Researcher: The target is bacterial 2-C-methyl-D-erythritol 2,4-cyclodiphosphate synthase: MRIGYGYDVHPLGPGRKLILGGIEIPHDKGLLGHSDSDVLVHAVCDALLGAMGEGDLGRHYPSSDQRYKDISSLTLLADVAAKLKAKGYRVGNIDTVIVAQAPRLGGYLAAMGKRLAETLGIDAGLVNVKVKSGEGLDAVGNEAGMIAHAVCLIESS

The starting design is an antibody Fv: VH: QVQLVQSGGGVVQPRRSLRLSCAASGFTFSRSFMHWVRQAPGKGLEWVAVIGAIFGTTYYADSVKGRFTVSRDNSKNTLYLQMNSLRAEDTSVYYCARVSEESIVRGEGFALLDTWGQGTLVTVSS VL: QPVLTQPPSASGSPGQRVTISCSGSSSNIGSNPVNWYQQLPGTAPKLLIYSDNKRPSGVPDRFSGSKSGTSASLAISGLQSEDEAVYYCAASDFGSPSFVVFGGGTKLTVL

Co-folded model of the target and the binder:
Amino acid sequence: MRIGYGYDVHPLGPGRKLILGGIEIPHDKGLLGHSDSDVLVHAVCDALLGAMGEGDLGRHYPSSDQRYKDISSLTLLADVAAKLKAKGYRVGNIDTVIVAQAPRLGGYLAAMGKRLAETLGIDAGLVNVKVKSGEGLDAVGNEAGMIAHAVCLIESS
Amino acid sequence: QVQLVQSGGGVVQPRRSLRLSCAASGFTFSRSFMHWVRQAPGKGLEWVAVIGAIFGTTYYADSVKGRFTVSRDNSKNTLYLQMNSLRAEDTSVYYCARVSEESIVRGEGFALLDTWGQGTLVTVSS
Amino acid sequence: QPVLTQPPSASGSPGQRVTISCSGSSSNIGSNPVNWYQQLPGTAPKLLIYSDNKRPSGVPDRFSGSKSGTSASLAISGLQSEDEAVYYCAASDFGSPSFVVFGGGTKLTVL
């Protein structure tokens, strides 16, 4: 068995859709960045890449590459899933947390977990998505950004 | 219109090589997973190879591993299958097929081959 | 030895309803979307049903799909002579050496 850990942070700003776990969430701000900036999917990608000993998304998907501007982060996760199979691994489980002050995310967490599992080709019960508020503290608590953490186990097939 | 147009087939002797081409149009080729699937005369579909969109990860069926190489040229919107050390059992119609970026983002998975090329016959015969 | 099991043949009379089964495992149908492909004689396969039960644009609503546990089913109601084809189920499978697994195909004859 191998463990992996992923962390990602993105600022919030106007003029972008808010995409988390591949789910569009109604809000007047979205996460900023080169891709669709889905902080949850990025953290999961980094956890899985880390578990394989393959670095992180930045090694495999440079933000300077214009071919990938505004790409869906689920496409990146699908490529990570293909890499898992090519290296002879399967996902054991994935646990995650989103740290966000607003909007309220509780009604979307199950859909996020399901979408992550569908993209990875695994049972939805192997993916857990949690949310914690910023408690009004620091940049997240002031709605300036969002954070995601992901932890995973992978196993030899 | 989404299209996959294949070329490069033919009759070839055993242990020789052949390269198949699959020209794509009407979609963002660089963001799509691409597959090769073959069908021996009178038989069912057999998956052959996949190439990923972003990392370019390749994976092969055991029956072709070490002999076939899938590649893509995103500047030409073209998928290739290099077939080396051909055997009689490689005789098949070869199809290229795509998994669209849209299918992936909707959670529809890697196996949704939503567009197929017309097929290219490869006959390996002395 | 396809990973997904289909009956090799099926038949029905015009206007009748026919079902085609597809049996798999927890590593494929149980965890992944099932797609169905129609292959008319002499042509490439065409997507018929995706995500277990959805139809692409242009596929008549007399074609329907369903999934229960590790099994899937394609139903064709109001059977017509142009439905004579081979039908394949397919899914992803992390438990198989193949990236995509297909059923063996079901040849449908319209009587």

How does it sit?

Modeller: All structures and outcomes here are computed, with no measurements behind them. Numbering is sequential along each chain; H: and L: mark the heavy and light chains, and unprefixed residues are the target's.

The Fv covers a mostly helical surface. In CDR-H2, H:Ile54 and H:Phe55 lie against residues including Tyr61, Leu76 and Val80, while the loop's backbone hydrogen-bonds to Asp79. CDR-H3 meets Thr75, Ala78 and Arg115, and CDR-L3 meets Lys85.

Researcher: Does H:G52E+H:F55Y+H:E101D leave affinity intact?

Modeller: No, predicted affinity drops sharply, and no reliable pose emerges. Glutamate at H:52 may repel nearby Asp79, tyrosine adds a hydroxyl where H:Phe55 meets His60 and Val80, and shortening H:Glu101 could cost its hydrogen bond to Thr75. Any of these could contribute.

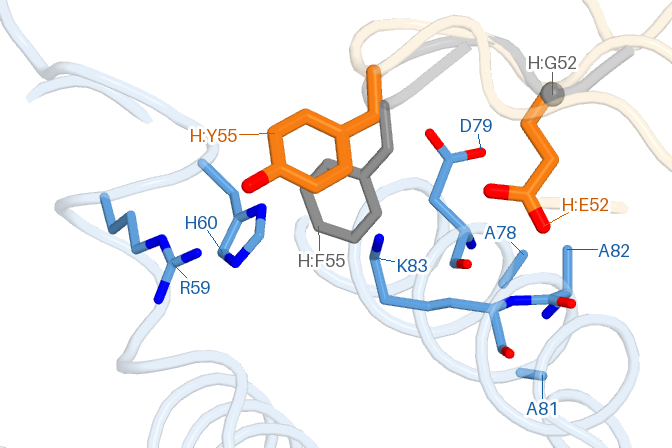
H:F55Y+H:G52E is overlaid on the earlier pose near His60, Asp79 and Lys83, with old side chains gray, new ones orange and target residues blue. These views use one predicted model apiece and draw its polar contacts as dashes; some don't hold up in repeat predictions, and the text doesn't count them.

Researcher: I'm curious whether H:A53P leaves the target bound more firmly.

Modeller: Yes, more firmly in the prediction, and it becomes the incumbent. Alanine's backbone hydrogen bond to Asp79 gives way to proline packing against that residue. Proline has no amide hydrogen to donate, but its ring may compensate by stiffening the loop.

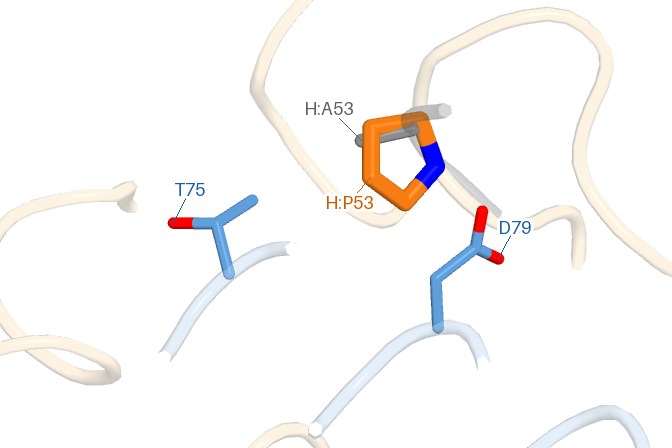
H:A53P is shown beside Thr75 and Asp79.

Researcher: Explain briefly how H:R31N+H:R106E changes binding.

Modeller: It erodes predicted binding. In CDR-H1, H:Arg31 hydrogen-bonds to the backbones of Arg67 and Lys69; the shorter asparagine keeps only the contact with Ile71. H:106 merely grazes the target either way, so the lost bonds are a plausible cause, though the charge reversal may matter too.

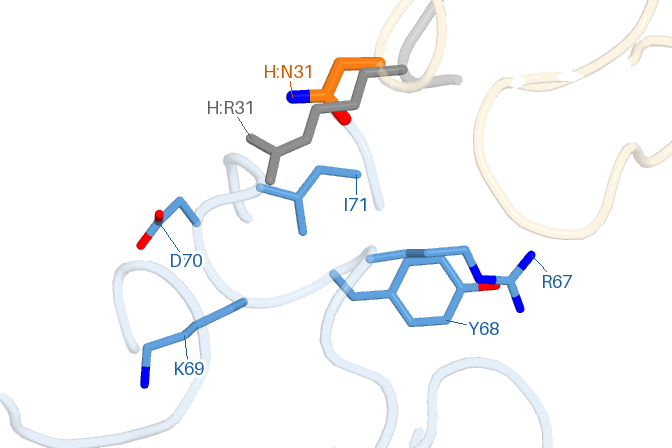
H:R31N is shown with Arg67, Lys69 and Ile71.

Researcher: What is the net effect of H:P53Y+H:G107R on the incumbent?

Modeller: A large net loss in computed binding, with no dependable pose. Tyrosine may not fit where proline rests on Asp79, and arginine brings bulk and charge to a CDR-H3 glycine skirting Arg115 and Glu118.

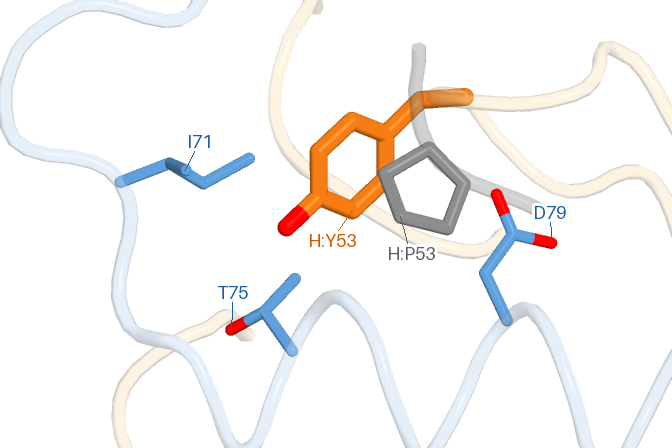
H:P53Y is shown near Ile71, Thr75 and Asp79.

Researcher: Does H:I54F+H:E108G+L:N32Q tend to improve or spoil binding?

Modeller: It tends to improve predicted binding, and all three mutations carry forward. In the incumbent, H:Ile54 touches Tyr68, Ile71 and Leu76; phenylalanine also reaches Tyr61, Thr75 and Asp79, plausibly filling this partly aromatic patch better. Neighbouring H:Phe55 gains Leu49, Tyr61 and Lys83. In CDR-L1, the longer L:Gln32 stays against Gly121 and adds a hydrogen bond to its backbone. H:108 makes no lasting contact before or after. No mutation can be credited alone.

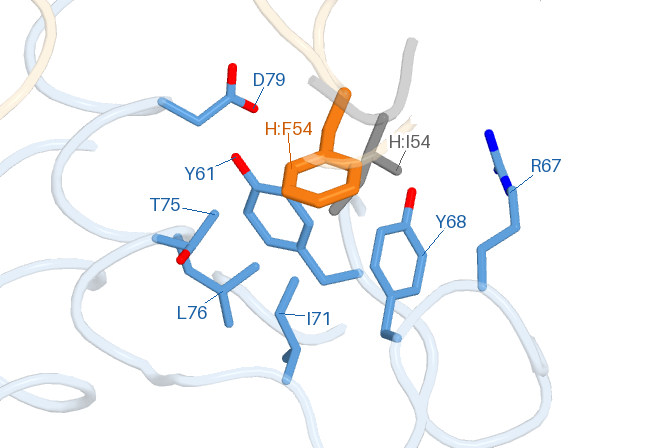
H:I54F is shown among Tyr61, Tyr68, Ile71 and Leu76.

Researcher: Classify H:G52K+H:F54L+H:I104A: enhancing, neutral or detrimental?

Modeller: Detrimental to predicted affinity. Lysine forms a salt bridge with Asp79, which glycine only brushed, but leucine keeps just Tyr68 and Ile71, and alanine gives up H:Ile104's packing against Leu74, Thr75 and Ala78. The pose shifts, and H:Arg31 loses its bond to Arg67. The bridge apparently cannot repay those losses.

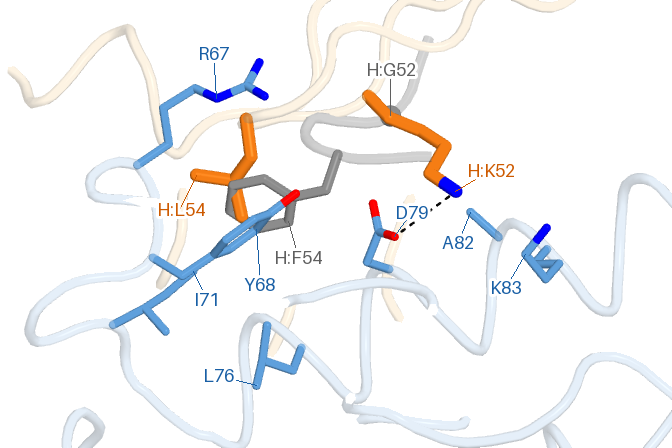
H:F54L+H:G52K is shown with Tyr68, Ile71, Asp79 and Ala82.

Researcher: Does L:S31N leave affinity intact?

Modeller: Yes, predicted affinity is about the same, so the incumbent stays. Serine and asparagine, both small and polar, rest against Asp123 in a target loop.

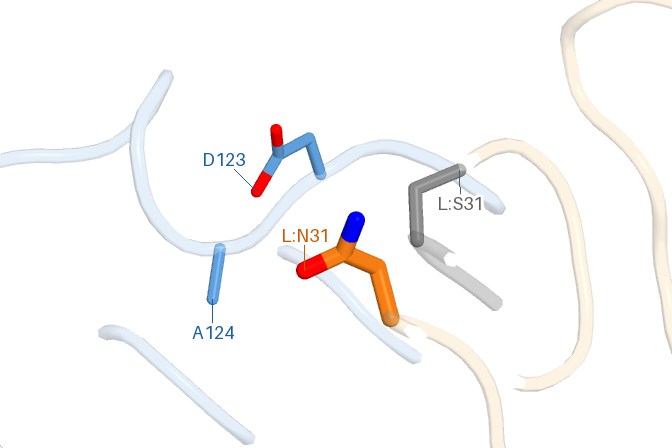
L:S31N is shown beside Asp123 and Ala124.

Researcher: Does H:R31Y+H:F33V+H:G109R hold the target more firmly than the incumbent does?

Modeller: No, far less firmly by prediction, and the pose is uncertain. Tyrosine may forfeit H:Arg31's hydrogen bonds, valine shrinks the side chain covering Ala78, Asp79 and Ala82, and arginine at H:109 may crowd Glu118 and Thr119.

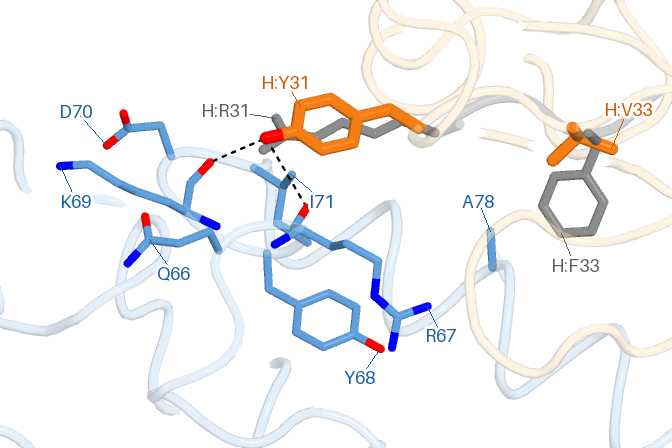
H:R31Y+H:F33V is shown with Arg67, Lys69, Ile71 and Ala78.

Researcher: How does H:F33I change binding?

Modeller: It erodes modelled binding. The CDR-H1 phenylalanine spans Ala78, Asp79 and Ala82, whereas isoleucine scarcely reaches Ala78. H:Phe110 picks up Ala78, but H:Phe55 loses Leu49 and L:Gln32 its hydrogen bond. This single mutation suggests that the alanine-rich helix face suits a broad ring.

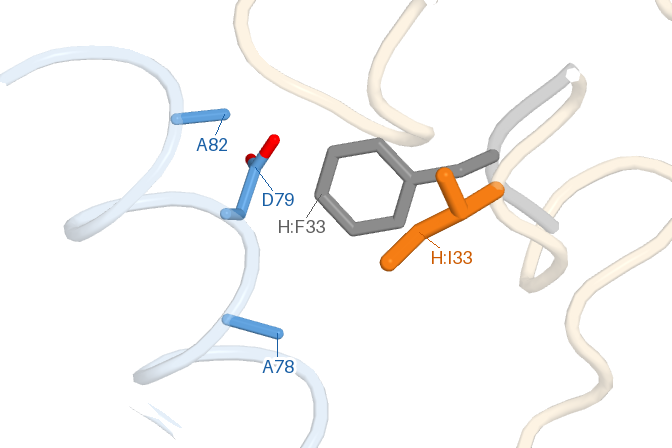
H:F33I is shown against Ala78, Asp79 and Ala82.

Researcher: What is the net effect of H:R31H+H:V105Y?

Modeller: Essentially none on predicted binding, and the incumbent stays. Histidine loses arginine's hydrogen bonds but keeps Ile71 and adds Tyr68, perhaps compensating. H:105 bonds to Arg115 through its backbone with either side chain. Contacts with Ala78, Ala82 and Gly121 are lost elsewhere without evident cost.

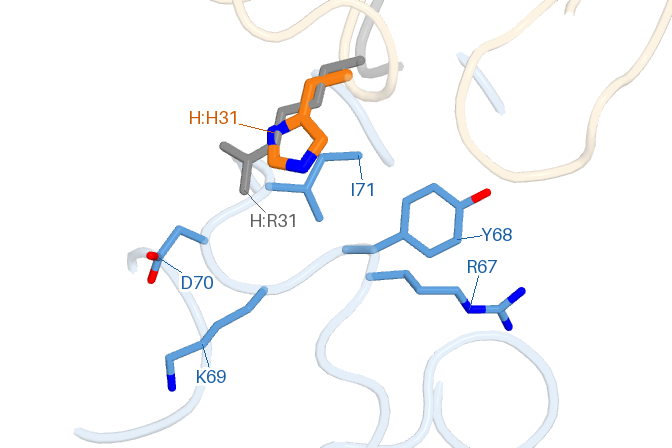
H:R31H is shown near Arg67, Tyr68 and Ile71.

Researcher: Could you tell me whether H:Y59R+L:F94D tends to improve or spoil binding?

Modeller: It tends to improve computed binding, and both mutations join the incumbent. In CDR-L3, L:Phe94 hardly reaches Gly121, whereas aspartate forms a salt bridge with Arg90 on a target strand. H:59 touches Ala86 before and after, and H:Phe33 loses Asp79. The new charge pair is the likelier explanation, though it is not isolated.

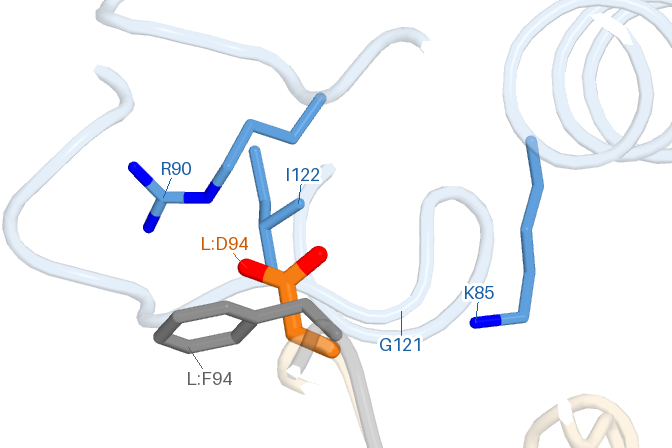
L:F94D is shown with Lys85, Arg90 and Gly121.

Researcher: Is H:F54Y+H:G107A+L:S31N enhancing, neutral or detrimental?

Modeller: Strongly detrimental to predicted affinity. Tyrosine keeps phenylalanine's packing and adds Thr75, but loses the backbone bond to Asp79. H:Ala107 loses glycine's faint contact with Arg115 and Glu118, while L:Asn31 adds Ile122. Elsewhere, H:Glu101 loses its hydrogen bonds to Ser72 and Thr75, suggesting a disturbed CDR-H3.

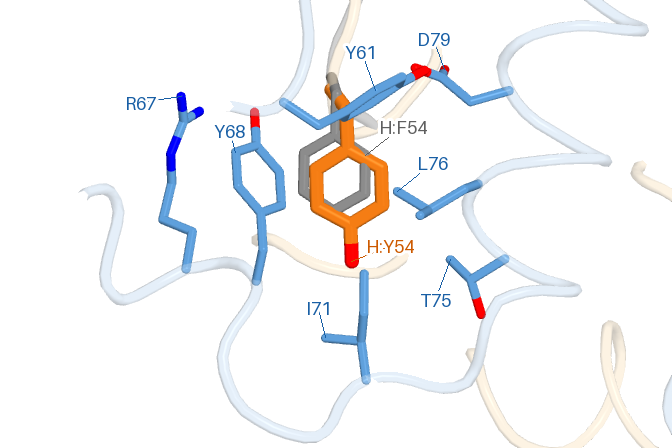
H:F54Y is shown among Tyr61, Arg67, Tyr68 and Asp79.

Researcher: Does H:F54Y+H:R59H leave affinity intact?

Modeller: Yes, predicted affinity is roughly intact, so the incumbent stays. Tyrosine again gains Thr75 and loses the Asp79 bond, this time losing Leu76 too. Histidine keeps arginine's contact with Ala86, and H:Arg31 loses its bond to Arg67. With H:F54Y tolerated here and L:S31N tolerated earlier, H:G107A becomes the main suspect in the previous trial.

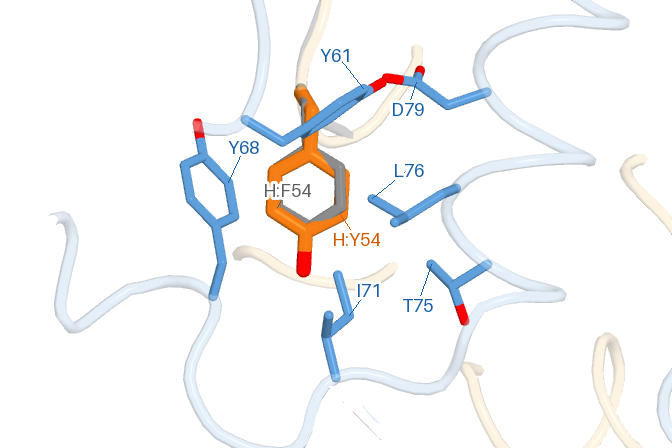
H:F54Y is shown with Tyr61, Thr75, Leu76 and Asp79.

Researcher: I'm curious whether H:G52V+H:F110Y holds the target more firmly.

Modeller: No, far less firmly in the prediction. Valine reaches Ala82, while H:110 keeps Ala81 but loses Ala82. These modest changes don't explain so large a drop; crowding at H:52 or a poorly accommodated hydroxyl might.

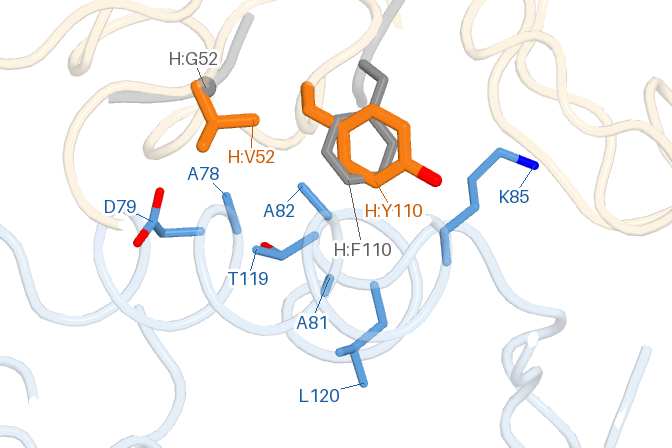
H:F110Y+H:G52V is shown near Asp79, Ala81 and Ala82.

Researcher: Which design is best overall?

Modeller: The one carrying H:A53P+H:I54F+H:Y59R+H:E108G+L:N32Q+L:F94D, predicted to bind far better than the start, with a confidently modelled interface: VH: QVQLVQSGGGVVQPRRSLRLSCAASGFTFSRSFMHWVRQAPGKGLEWVAVIGPFFGTTRYADSVKGRFTVSRDNSKNTLYLQMNSLRAEDTSVYYCARVSEESIVRGGGFALLDTWGQGTLVTVSS VL: QPVLTQPPSASGSPGQRVTISCSGSSSNIGSQPVNWYQQLPGTAPKLLIYSDNKRPSGVPDRFSGSKSGTSASLAISGLQSEDEAVYYCAASDDGSPSFVVFGGGTKLTVL

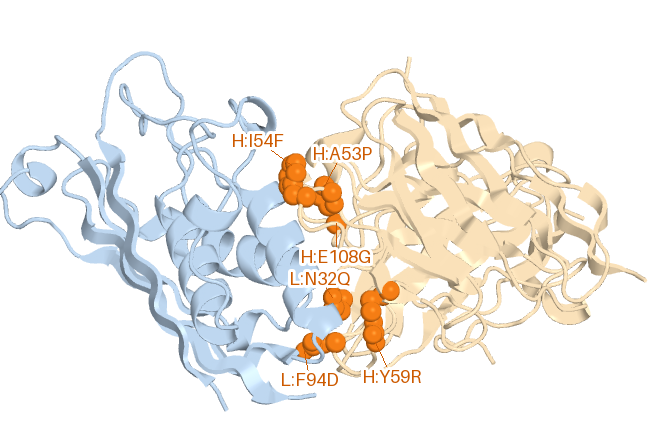
The final complex shows the target in pale blue, the binder in pale orange and side chains differing from the start as orange spheres.

Researcher: What does this target want from a binder?

Modeller: The predictions favor aromatic rings along the helix around Asp79, at H:33, H:54, H:55 and H:110, supported by proline at H:53 and hydrophobic bulk at H:104. Around that core they favor polar partners: H:Glu101 for Ser72 and Thr75, L:Gln32 for Gly121, L:Asp94 for Arg90, and the CDR-L3 backbone for Lys85. Only the preferences at H:33 and H:53 rest on single mutations.

Arginine or histidine appears acceptable at H:31 and H:59, and L:31 and H:105 also show some latitude. Avoid trading H:Phe33 for a smaller branched residue, and be wary of replacing H:Gly52, H:Gly107 or H:Gly109: every variant that does so has weaker predicted binding, though each carries other mutations too.